# Minibinder substitutions against the bacterial bifunctional chorismate mutase/prephenate dehydratase

The target is the bacterial bifunctional chorismate mutase/prephenate dehydratase; the sequence used may be one domain of it.

Target sequence: MSEPNSQPPQLDEIRRQIDDIDRQLLELLRRRTELAQEIGKLKQTGGKPFFTPERERQIYEHLQQSNLHPLRREQAIAIFREIISAARACERQITVAYWGPEGTYTHLAAVQAFGRSTALQPQATIEEVFKAVELNHADYGVVPIENSLNGVVPETLDMFPQTNARICAETVLPVQHYLLSKAASLNEVERVYAAPQPFNQCRKWLRANLPNVEVVDVAPTSRAAQHAQKDPHGAAIANRLCAELYDLGILAESIQDDPRNHTRFVVVGYNEPAPSGHDKTTLMFSLRNRPGELYRVLGVFHKYDVNLTMIESRPAQRVSFEYIFYVDCAGHHSEPHLSSAIREISEVALETTLLGSYPSNDPKLKSS

Starting minibinder: MRRRRDDDDREKVRRVMESMLELYEEFLEEYGGDPGEEDVEELEEKMEELVEENPSPLLIRILELFIKMIREEMRRRRR

Here is the predicted structure of the unmutated complex.
Amino acid sequence: MSEPNSQPPQLDEIRRQIDDIDRQLLELLRRRTELAQEIGKLKQTGGKPFFTPERERQIYEHLQQSNLHPLRREQAIAIFREIISAARACERQITVAYWGPEGTYTHLAAVQAFGRSTALQPQATIEEVFKAVELNHADYGVVPIENSLNGVVPETLDMFPQTNARICAETVLPVQHYLLSKAASLNEVERVYAAPQPFNQCRKWLRANLPNVEVVDVAPTSRAAQHAQKDPHGAAIANRLCAELYDLGILAESIQDDPRNHTRFVVVGYNEPAPSGHDKTTLMFSLRNRPGELYRVLGVFHKYDVNLTMIESRPAQRVSFEYIFYVDCAGHHSEPHLSSAIREISEVALETTLLGSYPSNDPKLKSS
Amino acid sequence: MRRRRDDDDREKVRRVMESMLELYEEFLEEYGGDPGEEDVEELEEKMEELVEENPSPLLIRILELFIKMIREEMRRRRR
């Protein structure tokens, strides 16, 4: 009666509409890419930077303000990350060094900041990332600077006194662990490969869901994933990028015990971003290790109503009783109150360096 | 709404910071940089009370740095 007409024609018509939309999307992408090539030609002759995180911030803010339901904003951001990455590659192919190996959270941070159309090069150490930038073997570097549980990354902070590379962007990643495997289900898993820290961060989940599993200590995370790739009854604890790198299935998502753990990464290079409207500034200054010195500097920040969001200290190398302080504050250094504060701090501190002003991705500074 | 709440939280942090700076200045003037351990412990307790009213990671870290610098100066004078 009516049964033959209720299913296939409607599905076919919907698929034809999708095909037509896909053709329109491809044409728009082609046109967008042609414009990116024109921009690249203008930037090459004008000496303009090809990585403009402040412009990217504007695009993402527009997406956040758009009603895209049923498409989630997170999904739209991921799509545009790759559109922007491809467009930038059409302007000029850039190379980005990151603290490796492949499959680490720093690798994921580099992908999040630059997308997959950018040439990403792993480096063995944080120092080698900075060296690659200094020698122009890479245009930018990506390194961790702060973890919400472990504090600052000393290796990164200690490089800034030794280099002219500056902070031009930041990205924040939640520490999200995945259980990756060739196996089809949890009950097939007999062994879990993991480095000690990811294992400890997933202990409650493992005891609840895989209480009898053998845990095999394998570091780094990429090697753990490689072991799981070759073991039909093995799984690895790793981030989502490793599923793609090693062609592993995801048996469980977000198995970390503490969902609030995150790592902040910085992009280092020589570009100086323009104000984005929601910026962070990082300063480095040295003080004698005397009780009144820090009081005087904090007094300047207070006087100018500067919104501090982080402060750390490191002992100065080769100079007894001096400390190097690092602060993050809200705003761009070109804003009058911050410019005035920096000038006055320079009169108090032994040495003051602007490490950069860049768009903030810090949740504590979000306006929405 | 979100902006107004963030302004309120920031103003609370600003007021605690001002109180911490005033307390620290009074401490430095009173002891001239030569306090006893019990004096430092009293300062630390007073600052902890201020921070507890509106705790923030920034204020906690500043408290730690203030106390660290005072104790390092005390150790330096013993040498």

Every structure and every outcome below was computed by a model, and none was measured in the lab.

## Serine in place of Glu18, glutamate in place of Pro57

This design was about as good a predicted binder as the starting design, which stayed the running best. Glu18, on the binder's first helix, had rested against the target's His302; the shorter serine made only slight contact there. Pro57, at the third helix, had no steady partner, and glutamate found only a faint one in the target's Ser148. Neither original side chain seems to have carried much of the predicted binding.

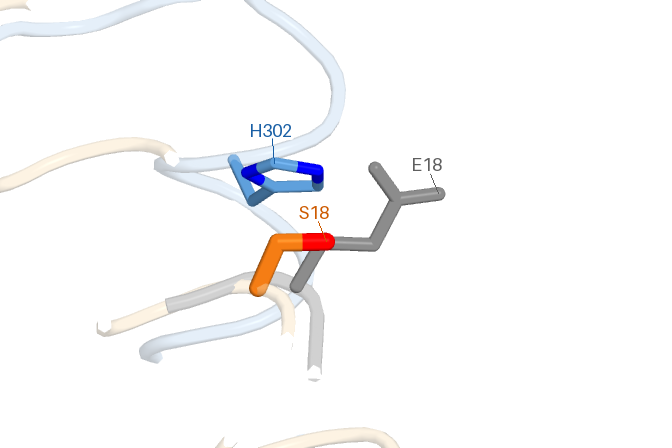
Serine in place of the binder's Glu18, near the target's His302, with the old side chain in gray, the new one in orange and the target's residue in blue. Each close-up shows one of several predicted models, with close polar atoms joined by dashes; a bond that most other predictions lack is treated as absent in the text.

## Lysine in place of Arg10, valine in place of Phe66

Again the prediction hardly moved, and the running best was kept. On the first helix, Arg10 had formed a salt bridge with the target's Asp305, hydrogen-bonded to its backbone and lain against Asn307. Lysine kept the positive charge but only grazed Asn307. On the third helix, Phe66 had sat against the target's Leu294 and Leu298, which the smaller valine reached only weakly. Binder residues Leu28 and Met69 gained contacts elsewhere, which may have offset these losses.

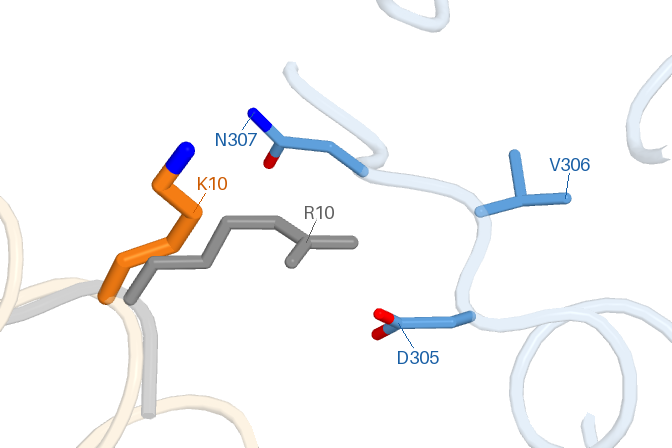
Lysine in place of the binder's Arg10, shown with the target's Asp305, Val306 and Asn307.

## Tyrosine in place of Arg3, phenylalanine in place of Glu25

This pair made a far poorer predicted binder, so the running best was unchanged. Residue 3 had no steady contact with either side chain. Glu25, on the first helix, had hydrogen-bonded to the target's Tyr295. Phenylalanine instead lay against the target's Asn289, Arg290, Pro291 and Leu294, and the whole binder shifted in the model. Binder residues Arg10, Leu21 and Glu73 each lost a contact. A likely reason is that the bulky aromatic ring could not fit without displacing its neighbors.

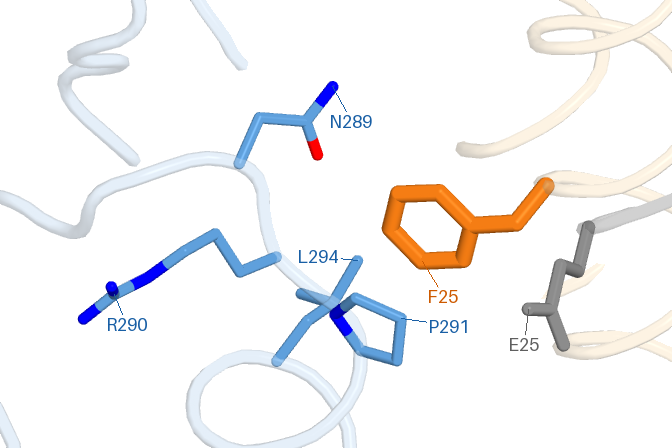
Phenylalanine in place of the binder's Glu25, with the old binder laid onto the new pose and the target's Asn289, Arg290, Pro291 and Leu294 shown.

## Valine in place of Leu21, aspartate in place of Glu73

The result was a far poorer predicted binder, and the design was not carried forward. Leu21, on the first helix, had touched the target's Tyr295, Leu298 and His302; the shorter valine kept only Tyr295. On the third helix, Glu73 had paired with the target's Arg290. Aspartate has the same charge on a shorter side chain, and it kept the contact with Pro291 but lost the salt bridge. Lost reach at both positions is a plausible cause, though the two effects can't be separated.

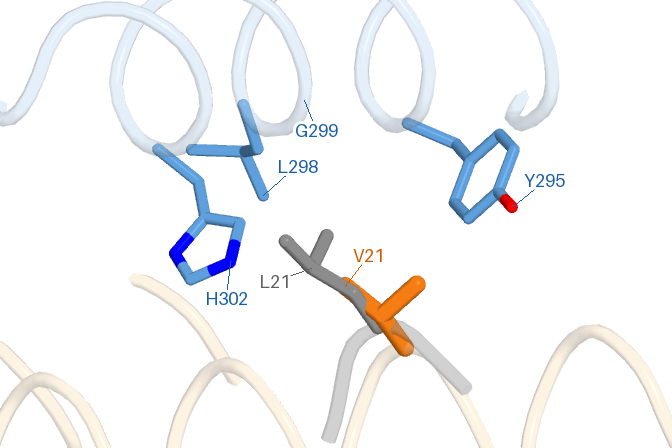
Valine in place of the binder's Leu21, shown with the target's Tyr295, Leu298, Gly299 and His302.

## Tryptophan in place of Leu65, glutamine in place of Arg76

Here too the predicted binding was far poorer, and the running best stood. Leu65, on the third helix, had nestled against the target's Ile311 and Phe325. Tryptophan turned to Ser313 and Tyr323 instead, and the binder's Lys68 lost its own contact with Tyr323. Farther along that helix, Arg76 had hydrogen-bonded to the backbone of the target's Asn289; glutamine lost that bond and kept only Phe321. The large ring probably suited the space left by leucine badly, but the change at Arg76 may have contributed.

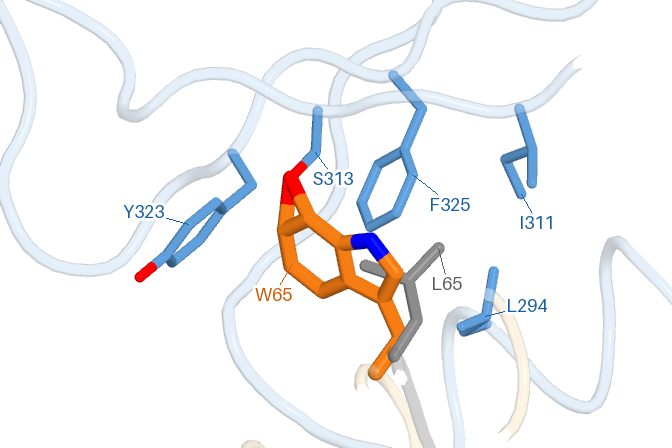
Tryptophan in place of the binder's Leu65, shown with the target's Leu294, Ile311, Ser313, Tyr323 and Phe325.

## Valine in place of Leu58, alanine in place of Met69

This design was a better predicted binder and became the running best, so both substitutions were carried forward. Both positions are on the third helix. Leu58 had touched the target's Leu308, Met310 and Ile311; valine met Leu308 and Thr309. Met69 had covered the target's Asn289, Arg290 and Leu294, while alanine kept only Asn289. The contacts became fewer, so they don't explain the gain, and the credit can't be divided between the two.

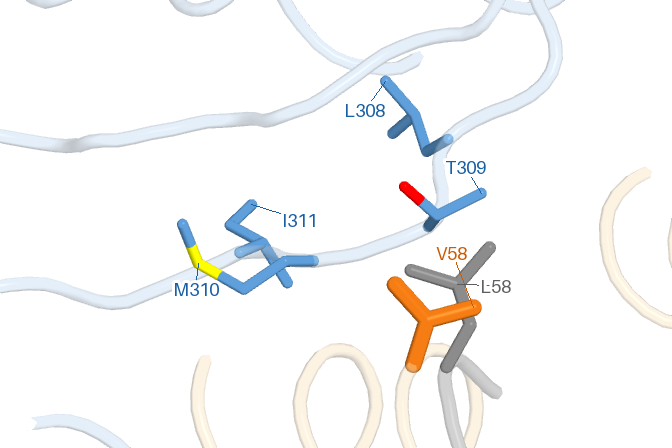
Valine in place of the binder's Leu58, shown with the target's Leu308, Thr309, Met310 and Ile311.

## Lysine in place of Glu18, threonine in place of Val58

Compared with the new running best, this was an equally good predicted binder, and it was not carried forward. Lysine lay against the target's His302 just as Glu18 had, despite the reversed charge. At position 58, threonine kept Leu308 and exchanged its contact with Thr309 for a hydrogen bond to that residue's backbone. Threonine is close to valine in size, which may be why the swap cost so little.

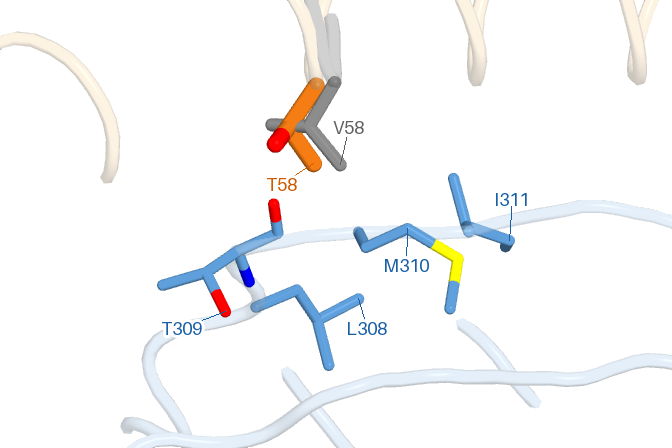
Threonine in place of the binder's Val58, shown with the target's Leu308, Thr309, Met310 and Ile311.

## Proline in place of Arg14, isoleucine in place of Arg76

The pair gave a poorer predicted binder, leaving the running best in place. Arg14, on the first helix, had made a salt bridge with the target's Asp305 and rested on His302; proline kept only a trace of the His302 contact. Arg76 had hydrogen-bonded to the backbone of the target's Arg288 and lain on Phe321, which isoleucine only just reached. Proline cannot pair with an acid and tends to disrupt helices, so it is a reasonable suspect, but the loss at Arg76 is not excluded.

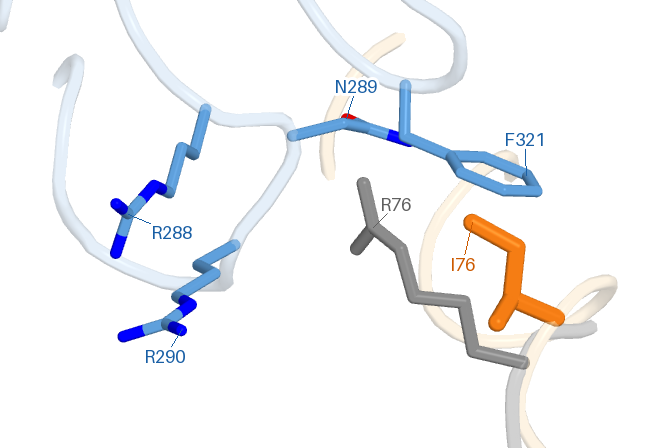
Isoleucine in place of the binder's Arg76, shown with the target's Arg288, Asn289, Arg290 and Phe321.

## Histidine in place of Arg10, asparagine in place of Glu72

No real change was predicted, and the running best remained. In the running best, Arg10 only lay against the target's Asn307; histidine kept that contact and added hydrogen bonds to Asp305 and Asn307. On the third helix, Glu72 had hydrogen-bonded to the target's Asn289 and Tyr323, whereas the shorter asparagine merely touched Asn289. The gains at one end may have balanced the losses at the other.

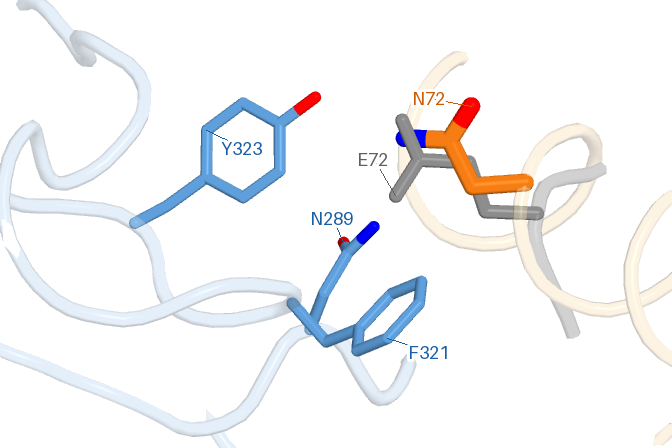
Asparagine in place of the binder's Glu72, shown with the target's Asn289, Phe321 and Tyr323.

## Isoleucine in place of Leu21, asparagine in place of Tyr24

Judged against the running best, this was a poorer predicted binder, and it was dropped. Isoleucine kept the target's Tyr295 and Leu298 but lost His302. One turn along the first helix, Tyr24 had hydrogen-bonded to the backbone of the target's Pro291 and covered both Pro291 and Tyr295; asparagine barely met either. A small polar side chain probably covers this largely nonpolar patch poorly, though isoleucine may share the blame.

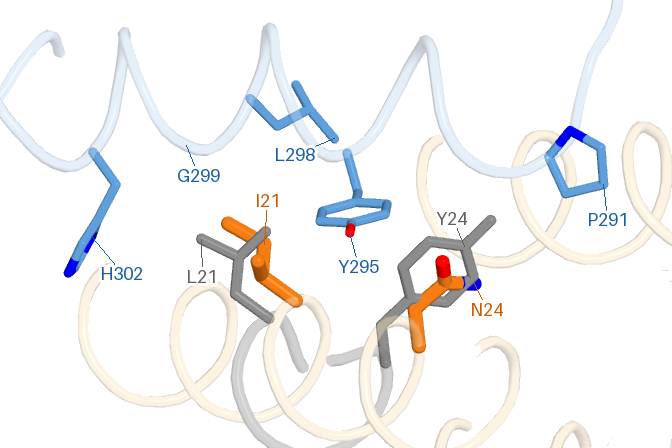
Isoleucine in place of the binder's Leu21 and asparagine in place of its Tyr24, shown with the target's Pro291, Tyr295, Leu298, Gly299 and His302.

## Glutamine in place of Arg10, lysine in place of Ile70

This combination was predicted to bind less well, so the running best held. Glutamine kept the contact with the target's Asn307 and added a hydrogen bond to it. Ile70, on the third helix, had lain against the target's Pro291; lysine had no steady contact, and the binder's Tyr24 and Leu28 also lost their hold on Pro291. The likelier problem is lysine, whose charge is out of place beside a nonpolar proline.

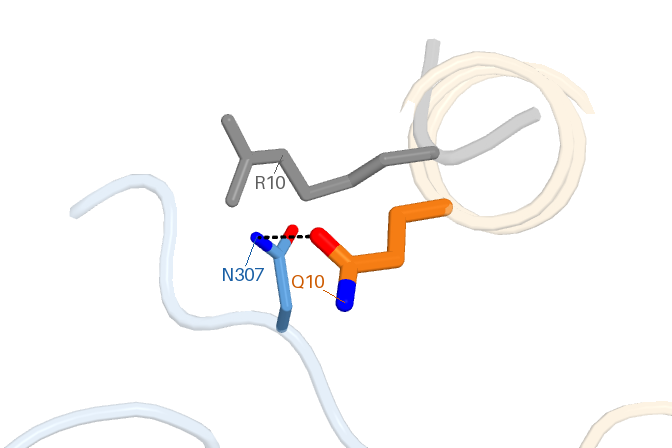
Glutamine in place of the binder's Arg10, shown with the target's Asn307.

## Tyrosine in place of Arg10, leucine in place of Glu25

The design matched the running best in predicted binding without displacing it. Tyrosine lay against the target's Asp305 and Asn307 and hydrogen-bonded to the backbone of Asp305. Leucine lost Glu25's hydrogen bond to the target's Tyr295 but still covered that ring, a nonpolar contact that may make up for the bond.

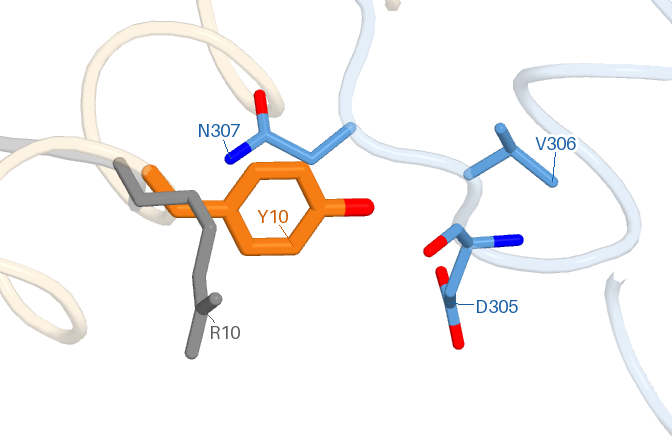
Tyrosine in place of the binder's Arg10, shown with the target's Asp305, Val306 and Asn307.

## Glycine in place of Ile62, leucine in place of Lys68

This was a far poorer predicted binder, and the running best stayed. Both positions are on the third helix, where Ile62 had touched the target's Leu298 and Lys68 had lain against Tyr323. With both changed, the model could not place the binder reliably, so the new contacts can't be read. Glycine has no side chain to fill the space and makes helices more flexible, which may be the main fault, but leucine was not tested alone.

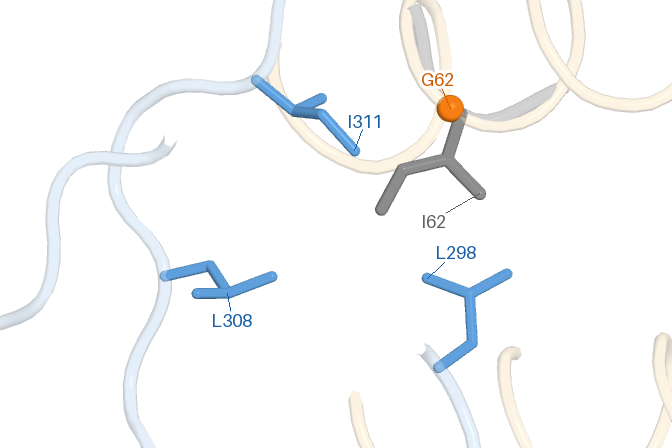
Glycine in place of the binder's Ile62, shown with the target's Leu298, Leu308 and Ile311.

## Tryptophan in place of Leu21, lysine in place of Leu65

The outcome was a poorer predicted binder, and neither substitution was kept. Tryptophan held the target's Tyr295 and reached Pro291 and Gly292, but lost Leu298 and His302. Lysine gained a salt bridge with the target's Glu312 and kept Phe325, yet gave up Ile311. The binder's Arg14 also lost its salt bridge with Asp305. The new charge pair apparently did not repay the nonpolar contacts lost.

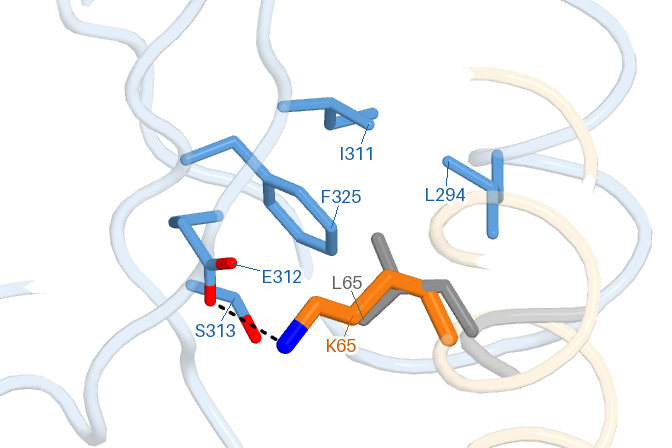
Lysine in place of the binder's Leu65, shown with the target's Leu294, Ile311, Glu312, Ser313 and Phe325.

## Methionine in place of Tyr24, alanine in place of Ile70

This was a better predicted binder than the running best and replaced it, with both substitutions carried forward. Methionine gave up Tyr24's hydrogen bond to the backbone of the target's Pro291, kept Tyr295 and added Leu298. Alanine made only slight contact with Pro291, where Ile70 had sat firmly. Methionine's flexible, nonpolar side chain may suit this patch, but the pair was tested together and the gain can't be assigned to either one.

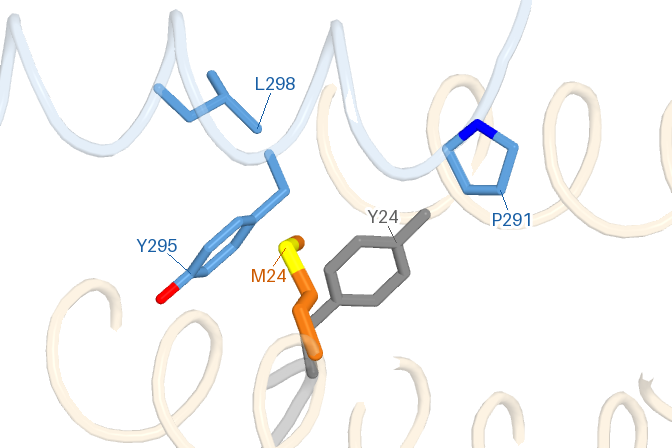
Methionine in place of the binder's Tyr24, shown with the target's Pro291, Tyr295 and Leu298.

## The overall best design

The overall best is this last design, with valine at 58, alanine at 69, methionine at 24 and alanine at 70. It was a far better predicted binder than the starting design.

Final minibinder: MRRRRDDDDREKVRRVMESMLELMEEFLEEYGGDPGEEDVEELEEKMEELVEENPSPVLIRILELFIKAAREEMRRRRR

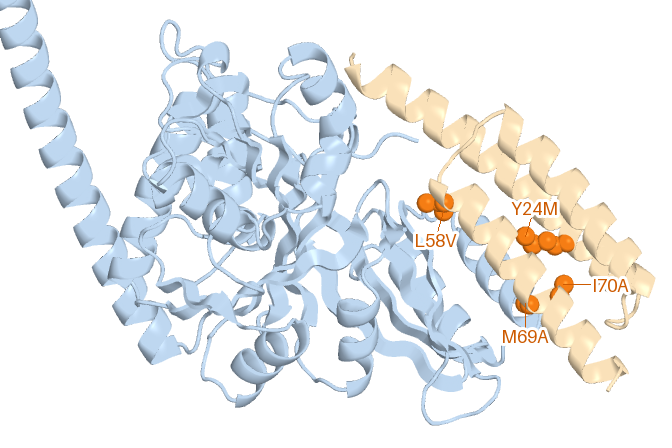
The whole final complex, with the target in pale blue, the binder in pale orange and the side chains that differ from the start as orange spheres.

## What this target wants from a binder

The predictions favor a nonpolar center. On the first helix, Leu21 spans the target's Tyr295, Leu298 and His302. Valine, isoleucine and tryptophan there each lost His302 and came with poorer predictions, though always alongside another change. Position 24 seems to want a nonpolar side chain such as methionine rather than asparagine. Position 25 accepted glutamate or leucine, but phenylalanine came with a shifted pose.

On the third helix, the predictions favor leucine at 65, against the target's Ile311; neither tryptophan nor lysine kept that contact. Isoleucine at 62 looks safer than glycine. Valine or threonine suits position 58, and alanine is acceptable at 69 and 70, while lysine at 70 is best avoided.

Charge helps at the edges. Arg14 pairs with the target's Asp305 and Arg61 with Glu312, although Arg61 was never varied. Proline at 14 is a poor bet. Keeping Glu73 and Arg76 is prudent, but their substitutions were never tested alone. Positions 10 and 18 tolerated varied side chains, so they are places to adjust other properties rather than to seek large gains.